# Side-chain swaps in a minibinder against a Faecalibaculum tetratricopeptide repeat protein

The starting design is a 68-residue minibinder modelled with its first and third helices against the helical N-terminal region of a tetratricopeptide repeat protein from Faecalibaculum.

Target sequence: MEQEILNDVIREYKTLMEAGDLPAALPLIRQAAHWGDLESQILAADLYMNTLQNPAEALEYTRLAALNGDTESLLNLGVMLRERREFDKAFYFIQKAAMAGCPRAYEPLAAMYMMGQGTPRDLQQAKYWNLQGLEADPENAGLQRQHRVLEKAGC

Starting binder: MSEKTPFEAFVEEMFAYLRALARGEEPKGEPPSPEAAERFLERLKERYPKAAPAYARLFRKIARRLLR

Predicted structure:
């Protein structure tokens, strides 16, 4: 019964979104997200970040999606927490995203090891994750710069 | 902490009731009868006339499921 009602809510908010009625859709999107629907949690996070320009609400729904196991949301949460200088929590979520195979997590994880953010400074771990990043995206300028910094530090 | 409009708060309270019913739990407030559902939809129509048709469609669908 709960899942059937949730499915009805999702169908209706999709109809409202197709009609361009975000004010009417948003309360239903929020309900579906709070009932635990992952797609609705991700949608709410995106709307609050990119359409409604409300970072506090975006953080809330990103957290819900990350706790629901979404790998991209784990990374996004970690990046948002790092920007807020909550380094212990940021390291936890960025590391989880990297361990789950999210390649976008490799550069920030390496940076956190280089700087000792949320973890003791460890240039060998930083080198490891930098190389994983370059393996996944050899043309990434940020990873290439990070690699050069690590080489100059004797790694 | 979430920031909510009065419309969002109203919708959240109504869905908290419906979720309890869907789980077989003790909900707060009125039982979901066809008459109670219609009273709710009329109040919604008065308070939120632009959104009311979509919400009326949704709540009638939910009411049919709860009566099965």
């Amino acid at each position: 019964m709960e899942q059937e009602i949730l499915n009805d809510v999702i169908r209706e908010y999709k109809t409202l979104m197709e009609a361009g009625d975000l004010p009417a859709a948003l309360p239903l999107i929020r309900q579906a997200a709070h009932w635990g629907d992952l797609e609705s949690q991700i949608l709410a996070a995106d709307l609050y970040m990119n359409t409604l320009q409300n970072p506090a609400e975006a953080l809330e729904y990103t957290r819900l999606a990350a706790l629901n196991g979404d790998t991209e949301s784990l990374l996004n949460l970690g990046v948002m927490l790092r920007e807020r200088r909550e380094f212990d929590k940021a390291f936890y979520f960025i590391q989880k995203a990297a361990m789950a195979g999210c390649p976008r997590a490799y550069e920030p994880l390496a940076a956190m090891y280089m700087m000792g953010q949320g973890t003791p400074r460890d240039l060998q771990q930083a080198k490891y994750w930098n190389l994983q990043g370059l393996e996944a995206d050899p043309e990434n300028a940020g990873l290439q710069r990070q690699h050069r910094v690590l080489e100059k530090a004797g790694c | 902490m979430s920031e909510k409009t009065p419309f969002e708060a109203f919708v959240e309270e109504m869905f908290a009731y419906l979720r309890a019913l869907a789980r077989g739990e003790e909900p707060k407030g009125e039982p979901p009868s066809p008459e109670a559902a219609e009273r709710f939809l009329e109040r919604l129509k008065e308070r939120y006339p632009k959104a009311a048709p979509a919400y009326a469609r949704l709540f009638r669908k939910i009411a049919r499921r709860l009566l099965r």

On binder helix 1, Phe7, Glu8 and Val11 gather around target Pro27, while Phe15 reaches target Val9, Leu28, Gln31 and Trp35. On helix 3, Tyr55, Leu58 and Ile62 cover a nonpolar patch that includes target Ile5, Val9 and Leu28. Salt bridges to target Glu2, Asp8, Glu12 and Arg30 surround this core.

All structures and binding effects described here are computational predictions, not measurements. Each mutant carries a swap in the binder and is compared with the parent, meaning the best design up to that point.

## 1. Leucine 58 to alanine

Swapping leucine 58 to alanine is predicted to weaken binding greatly. In the parent, this helix 3 leucine nestles among target Asp8, Val9, Glu12 and Leu28, whereas the mutant cannot be placed reliably on the target. A methyl group is probably too small to fill that space.

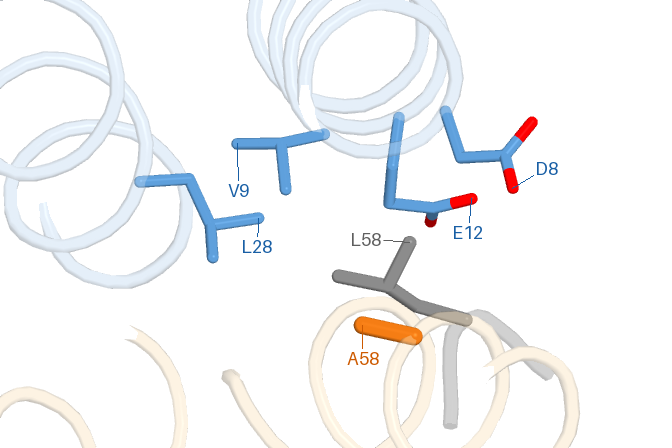
Leucine 58 to alanine, overlaid on the parent's pose, with the old side chain in gray, the new in orange, and target Asp8, Val9, Glu12 and Leu28 in blue. These views use one predicted model apiece and draw its polar contacts as dashes; the text follows the consensus of the predictions, so the two can differ.

## 2. Phenylalanine 15 to aspartate

Computed binding goes down sharply on changing phenylalanine 15 to aspartate. The parent's ring lies against target Val9, Leu28, Gran31 and Trp35, and without it no dependable binding mode emerges. Aspartate likely sacrifices hydrophobic contact while bringing a charge that is costly to bury.

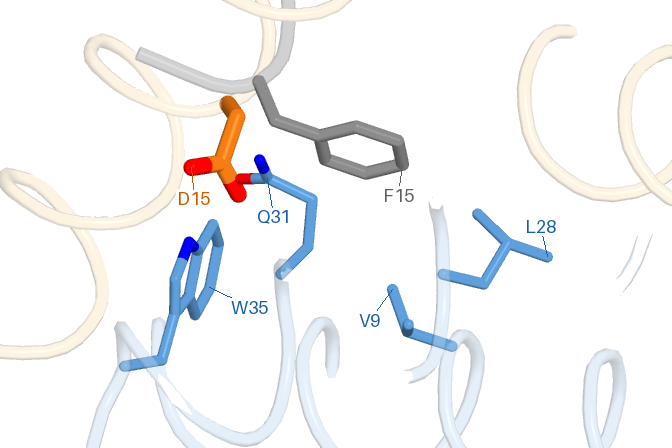
Phenylalanine 15 to aspartate, overlaid on the parent's pose, with target Val9, Leu28, Gln31 and Trp35.

## 3. Glutamate 26 to proline

The swap of glutamate 26 to proline is expected to enhance affinity, and this mutant becomes the parent. Neither residue keeps contact with the target from this loop. Elsewhere, binder Glu12 and Arg23 lose their respective salt bridges to target Arg30 and Glu2, and binder Arg19 leaves target Trp35. The contacts do not explain the gain, although proline may stiffen the loop.

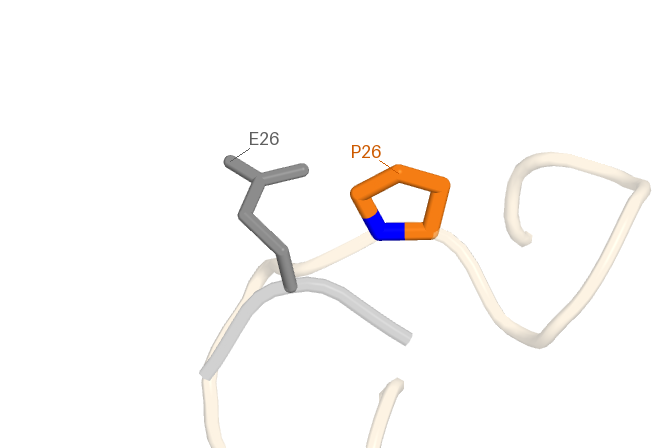
Glutamate 26 to proline, with the earlier binder superposed on the mutant's pose.

## 4. Arginine 68 to asparagine

Changing arginine 68 to asparagine is predicted to be beneficial, and the swap is carried forward. The parent's C-terminal arginine forms a salt bridge with target Glu4, while asparagine has no lasting partner. That bridge appears dispensable, but why its removal helps is unclear.

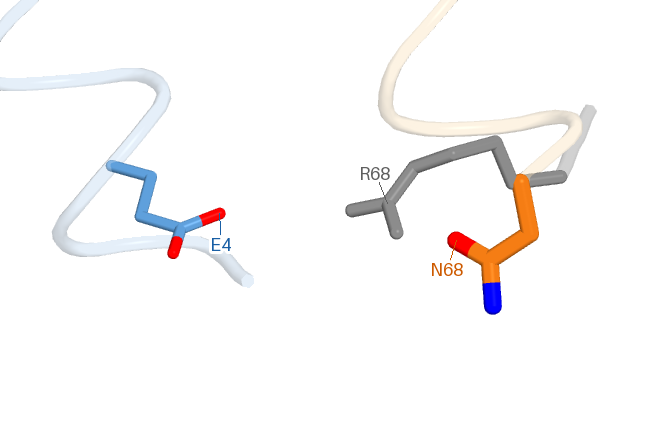
Arginine 68 to asparagine beside target Glu4.

## 5. Arginine 19 to lysine

Converting arginine 19 to lysine is expected to reduce affinity, so the parent stands. In this parent, Arg19 on helix 1 no longer engages the target consistently, and neither does lysine. With the charge preserved, the loss has no evident cause at the interface.

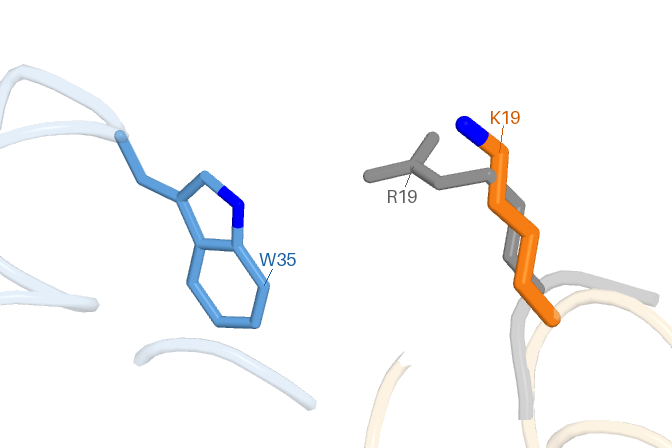
Arginine 19 to lysine, shown with target Trp35.

## 6. Alanine 54 to valine

Alanine 54 to valine is predicted to be neutral and is not retained. Both residues touch target Glu12 and Leu16 from helix 3. Binder Glu12 and Arg19 regain salt bridges to target Arg30 and Glu2, but binder Tyr55 and Arg65 lose packing against target Ala24 and Asp8, respectively. These changes may offset one another.

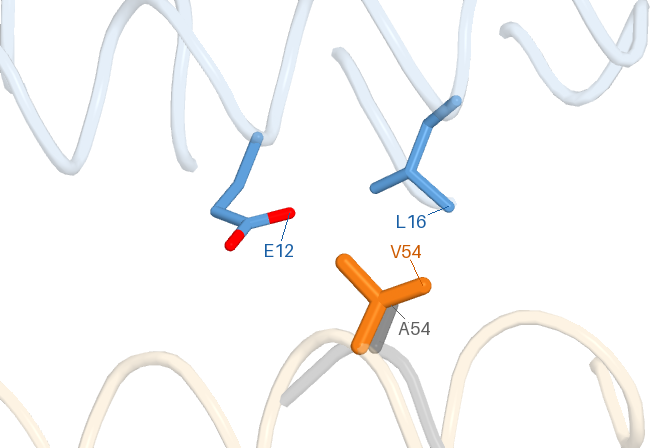
Alanine 54 to valine next to target Glu12 and Leu16.

## 7. Phenylalanine 7 to tyrosine

Computed binding goes up with the swap of phenylalanine 7 to tyrosine, which joins the parent. The ring, near the start of helix 1, trades target Pro27 for Pro23 and Ala24. Binder Val11 now reaches target Leu28 and binder Arg65 meets target Met1, while binder Ala54 loses its contacts. No hydrogen bond to the target appears for the new hydroxyl, so the benefit may come from altered packing.

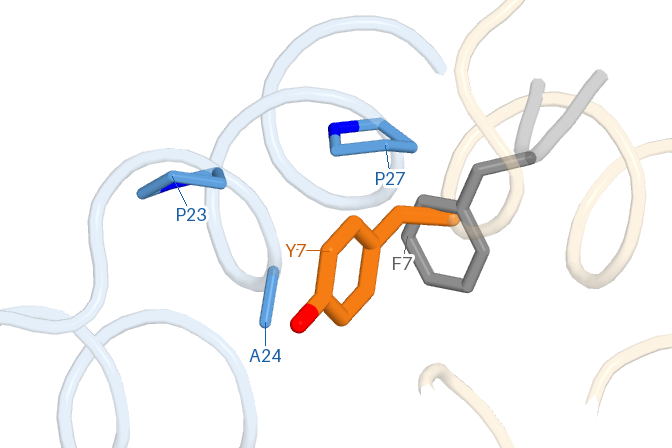
Phenylalanine 7 to tyrosine with target Pro23, Ala24 and Pro27.

## 8. Lysine 50 to glutamate

Swapping lysine 50 to glutamate leaves computed binding about the same, and lysine stays. This loop position has no persistent target contact with either charge, which plausibly accounts for its tolerance.

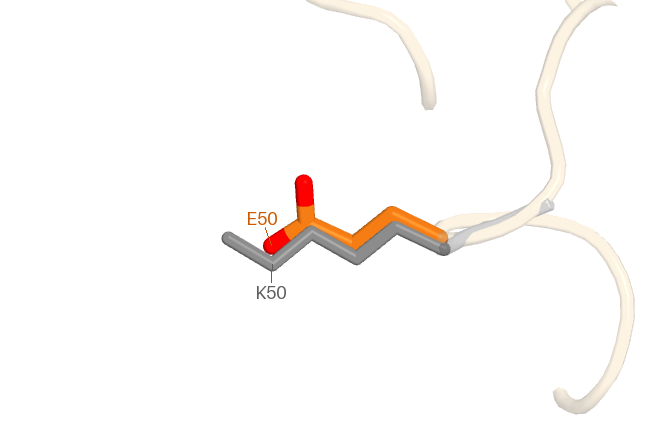
Lysine 50 to glutamate, with no target residue near enough to draw.

## 9. Arginine 19 to glutamate

Arginine 19 to glutamate is expected to have little effect on affinity, and the parent is unchanged. Glutamate touches target Met1, where arginine has no regular partner. Since charge reversal is tolerated and lysine is not, a need for positive charge cannot explain this position.

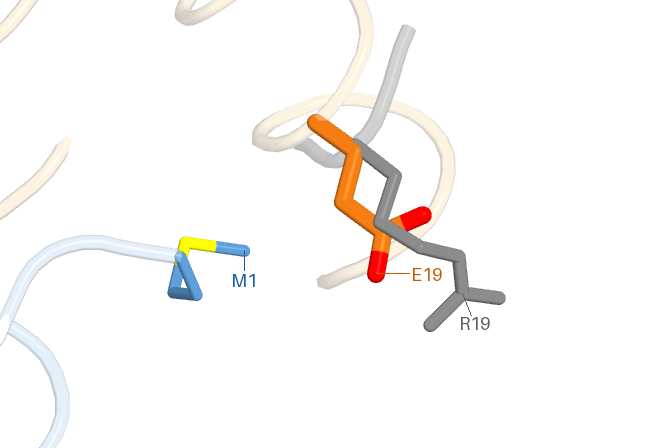
Arginine 19 to glutamate near target Met1.

## 10. Leucine 66 to threonine

Changing leucine 66 to threonine is predicted to be strongly deleterious. In the current parent, this leucine at the end of helix 3 rests on target Ile5. Threonine loses that contact, probably because it is too short and polar to cover the isoleucine.

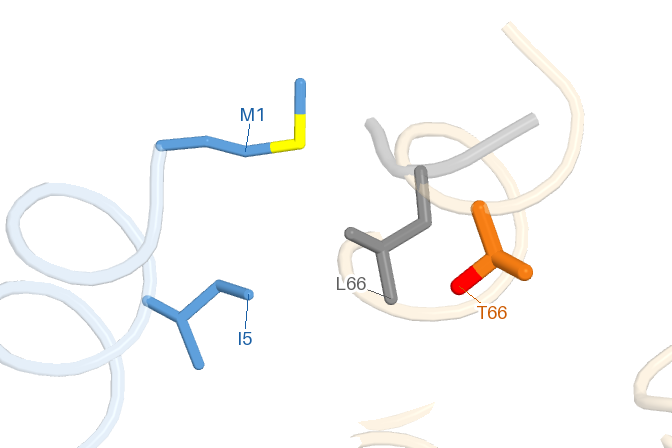
Leucine 66 to threonine with target Met1 and Ile5.

## 11. Isoleucine 62 to leucine

The swap of isoleucine 62 to leucine is expected to reduce affinity severely. The parent's Ile62 also sits against target Ile5, but the mutant has no well-defined position on the target. Because these isomers have similar size and hydrophobicity, the result suggests that the site depends on where the side chain branches.

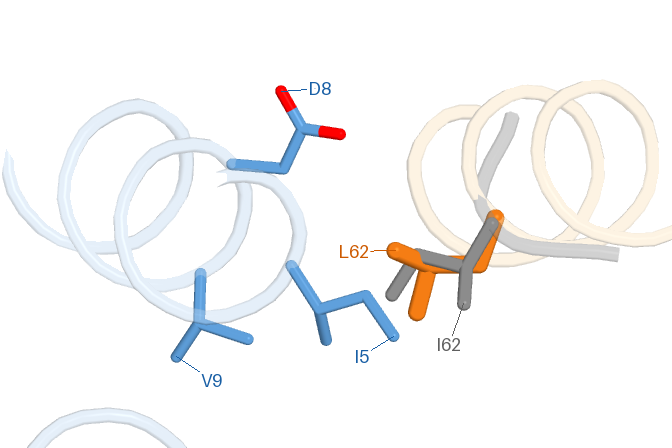
Isoleucine 62 to leucine with target Ile5, Asp8 and Val9.

## 12. Tyrosine 55 to serine

Computed binding goes down steeply on changing tyrosine 55 to serine. Tyrosine hydrogen-bonds to the backbone of target Ala24 and lays its ring against that residue and target Leu28. Serine also has a hydroxyl but does neither, presumably for lack of reach. A new contact between binder Ala54 and target Leu16 does not compensate.

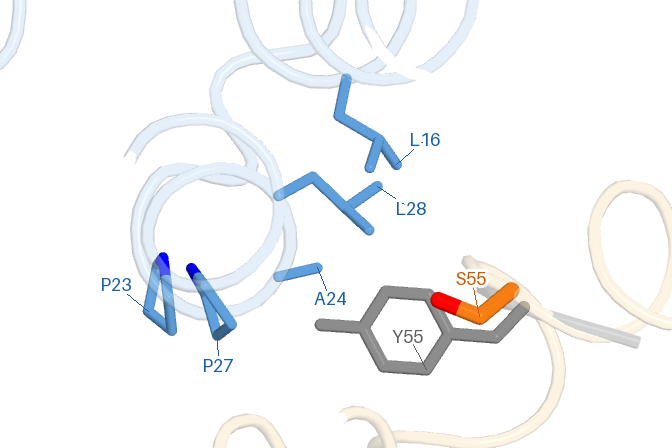
Tyrosine 55 to serine with target Leu16, Pro23, Ala24, Pro27 and Leu28.

## 13. Valine 11 to leucine

Valine 11 to leucine is predicted to weaken binding substantially. Valine touches target Pro27 and Leu28, whereas leucine keeps only Pro27. Binder Tyr7 also leaves target Pro23 and Ala24, and binder Lys61 loses its salt bridge to target Asp8. Although contacts form elsewhere with target Arg30 and Trp35, the longer side chain seems to disturb the seating of helix 1.

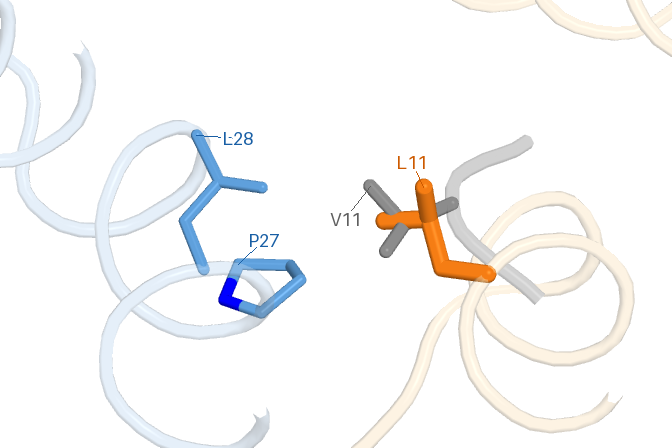
Valine 11 to leucine beside target Pro27 and Leu28.

## 14. Isoleucine 62 to asparagine

Converting isoleucine 62 to asparagine is predicted to be highly deleterious. Asparagine still touches target Ile5 and adds a hydrogen bond to target Asp8, while binder Tyr7 and Arg65 lose target Pro23 and Met1, respectively. Together with the leucine mutant, this points to a close nonpolar fit that an extra hydrogen bond cannot replace.

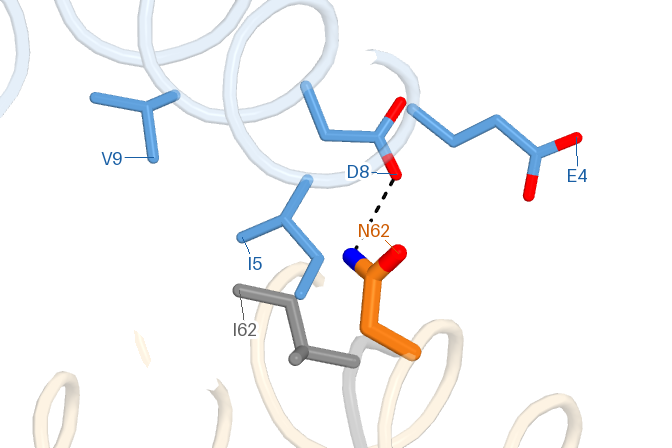
Isoleucine 62 to asparagine with target Glu4, Ile5, Asp8 and Val9.

## 15. Tyrosine 55 to glutamine

Swapping tyrosine 55 to glutamine is expected to reduce affinity greatly. Glutamine preserves the hydrogen bond to the backbone of target Ala24 but lacks the ring's packing against target Ala24 and Leu28. Binder Ala54 again meets target Leu16. The hydrogen bond alone therefore appears insufficient.

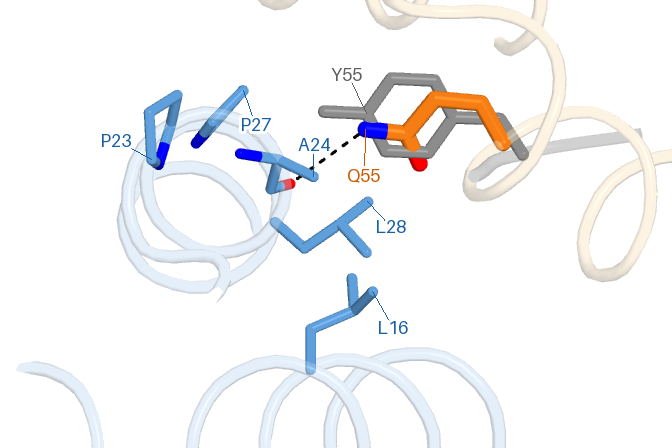
Tyrosine 55 to glutamine with target Leu16, Pro23, Ala24, Pro27 and Leu28.

## 16. Tyrosine 55 to valine

With the swap of tyrosine 55 to valine, computed binding goes far down. Valine retains none of tyrosine's contacts, and packing against target Pro23, Asp8 and Met1 is lost elsewhere, despite a new salt bridge from binder Glu8 to target Arg30. A small hydrophobic side chain apparently cannot span the gap that the ring fills.

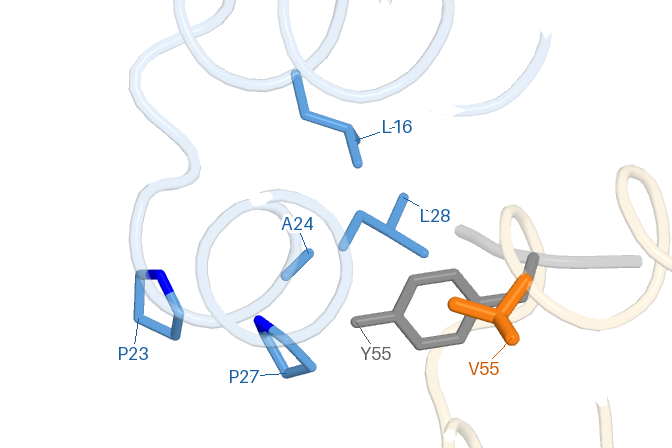
Tyrosine 55 to valine with target Leu16, Pro23, Ala24, Pro27 and Leu28.

## 17. Glutamate 8 to tyrosine

Glutamate 8 to tyrosine is predicted to weaken binding. The ring keeps glutamate's contact with target Pro27 and adds target Leu26, but the binder shifts. It gains interactions with target Arg30, Gln31 and Trp35, while binder Tyr7 leaves target Pro23 and Ala24 and binder Val11 leaves target Leu28. The displaced packing may be worth more than what replaces it.

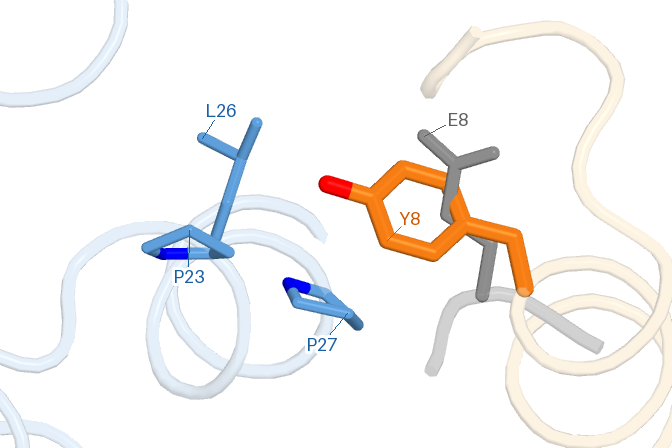
Glutamate 8 to tyrosine with target Pro23, Leu26 and Pro27.

## 18. Lysine 61 to isoleucine

Changing lysine 61 to isoleucine is predicted to be severely deleterious. This helix 3 lysine lies along target Asp8 and forms a salt bridge with it, though the like charge of target Arg11 is close by. The mutant yields no trustworthy bound arrangement, suggesting that the pairing with aspartate outweighs any repulsion.

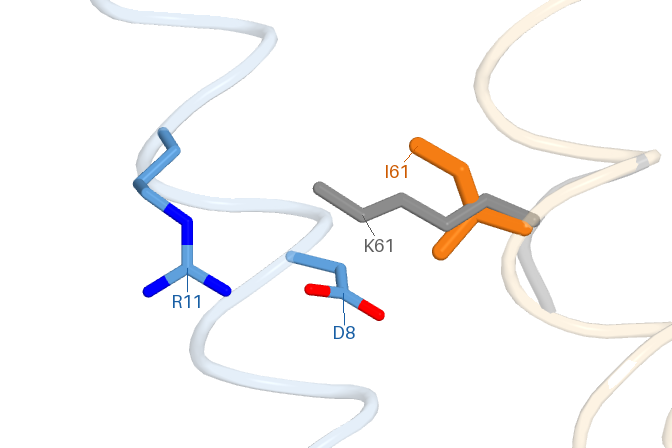
Lysine 61 to isoleucine, overlaid on the parent's pose, with target Asp8 and Arg11.

## The resulting design and the target's preferences

The best design is mutant 7, which combines glutamate 26 to proline, arginine 68 to asparagine and phenylalanine 7 to tyrosine. Its computed binding is far stronger than that of the starting design, and its interface is predicted with confidence.

Final binder: MSEKTPYEAFVEEMFAYLRALARGEPPKGEPPSPEAAERFLERLKERYPKAAPAYARLFRKIARRLLN

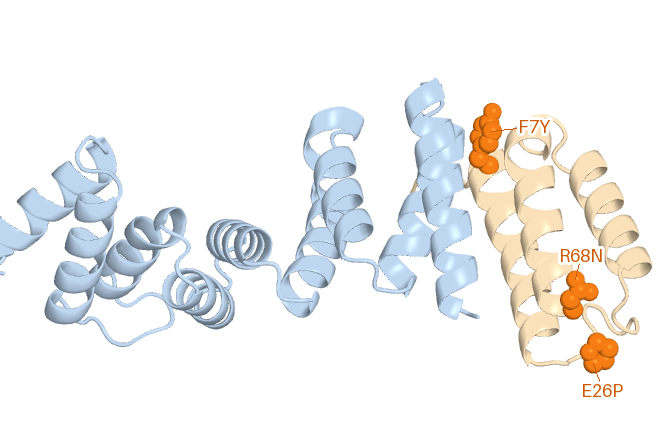
The final complex, with the target in pale blue, the binder in pale orange and the side chains that differ from the start as orange spheres.

The predictions favor a binder that closely covers the target's nonpolar surface from Ile5 and Val9 to Pro27, Leu28 and Trp35. On binder helix 1, this means a large hydrophobic ring at 15, a compact valine at 11 and tyrosine over phenylalanine at 7. On helix 3, it means leucines at 58 and 66, the particular shape of isoleucine at 62, and a tyrosine at 55 that supplies both ring packing and a hydrogen bond to the target backbone. At the acidic edge, binder Lys61 pairs with target Asp8, and binder Arg65, which is not varied, pairs with target Glu4 and Asp8.

The predictions disfavor smaller or more polar side chains in this core, loss of the lysine at 61, and added bulk at binder positions 8 and 11. Even conservative swaps can be costly there, and a new salt bridge or hydrogen bond does not reliably repay lost packing. The room for change appears to lie at the rim of the interface, in the binder's loops and at its C-terminus.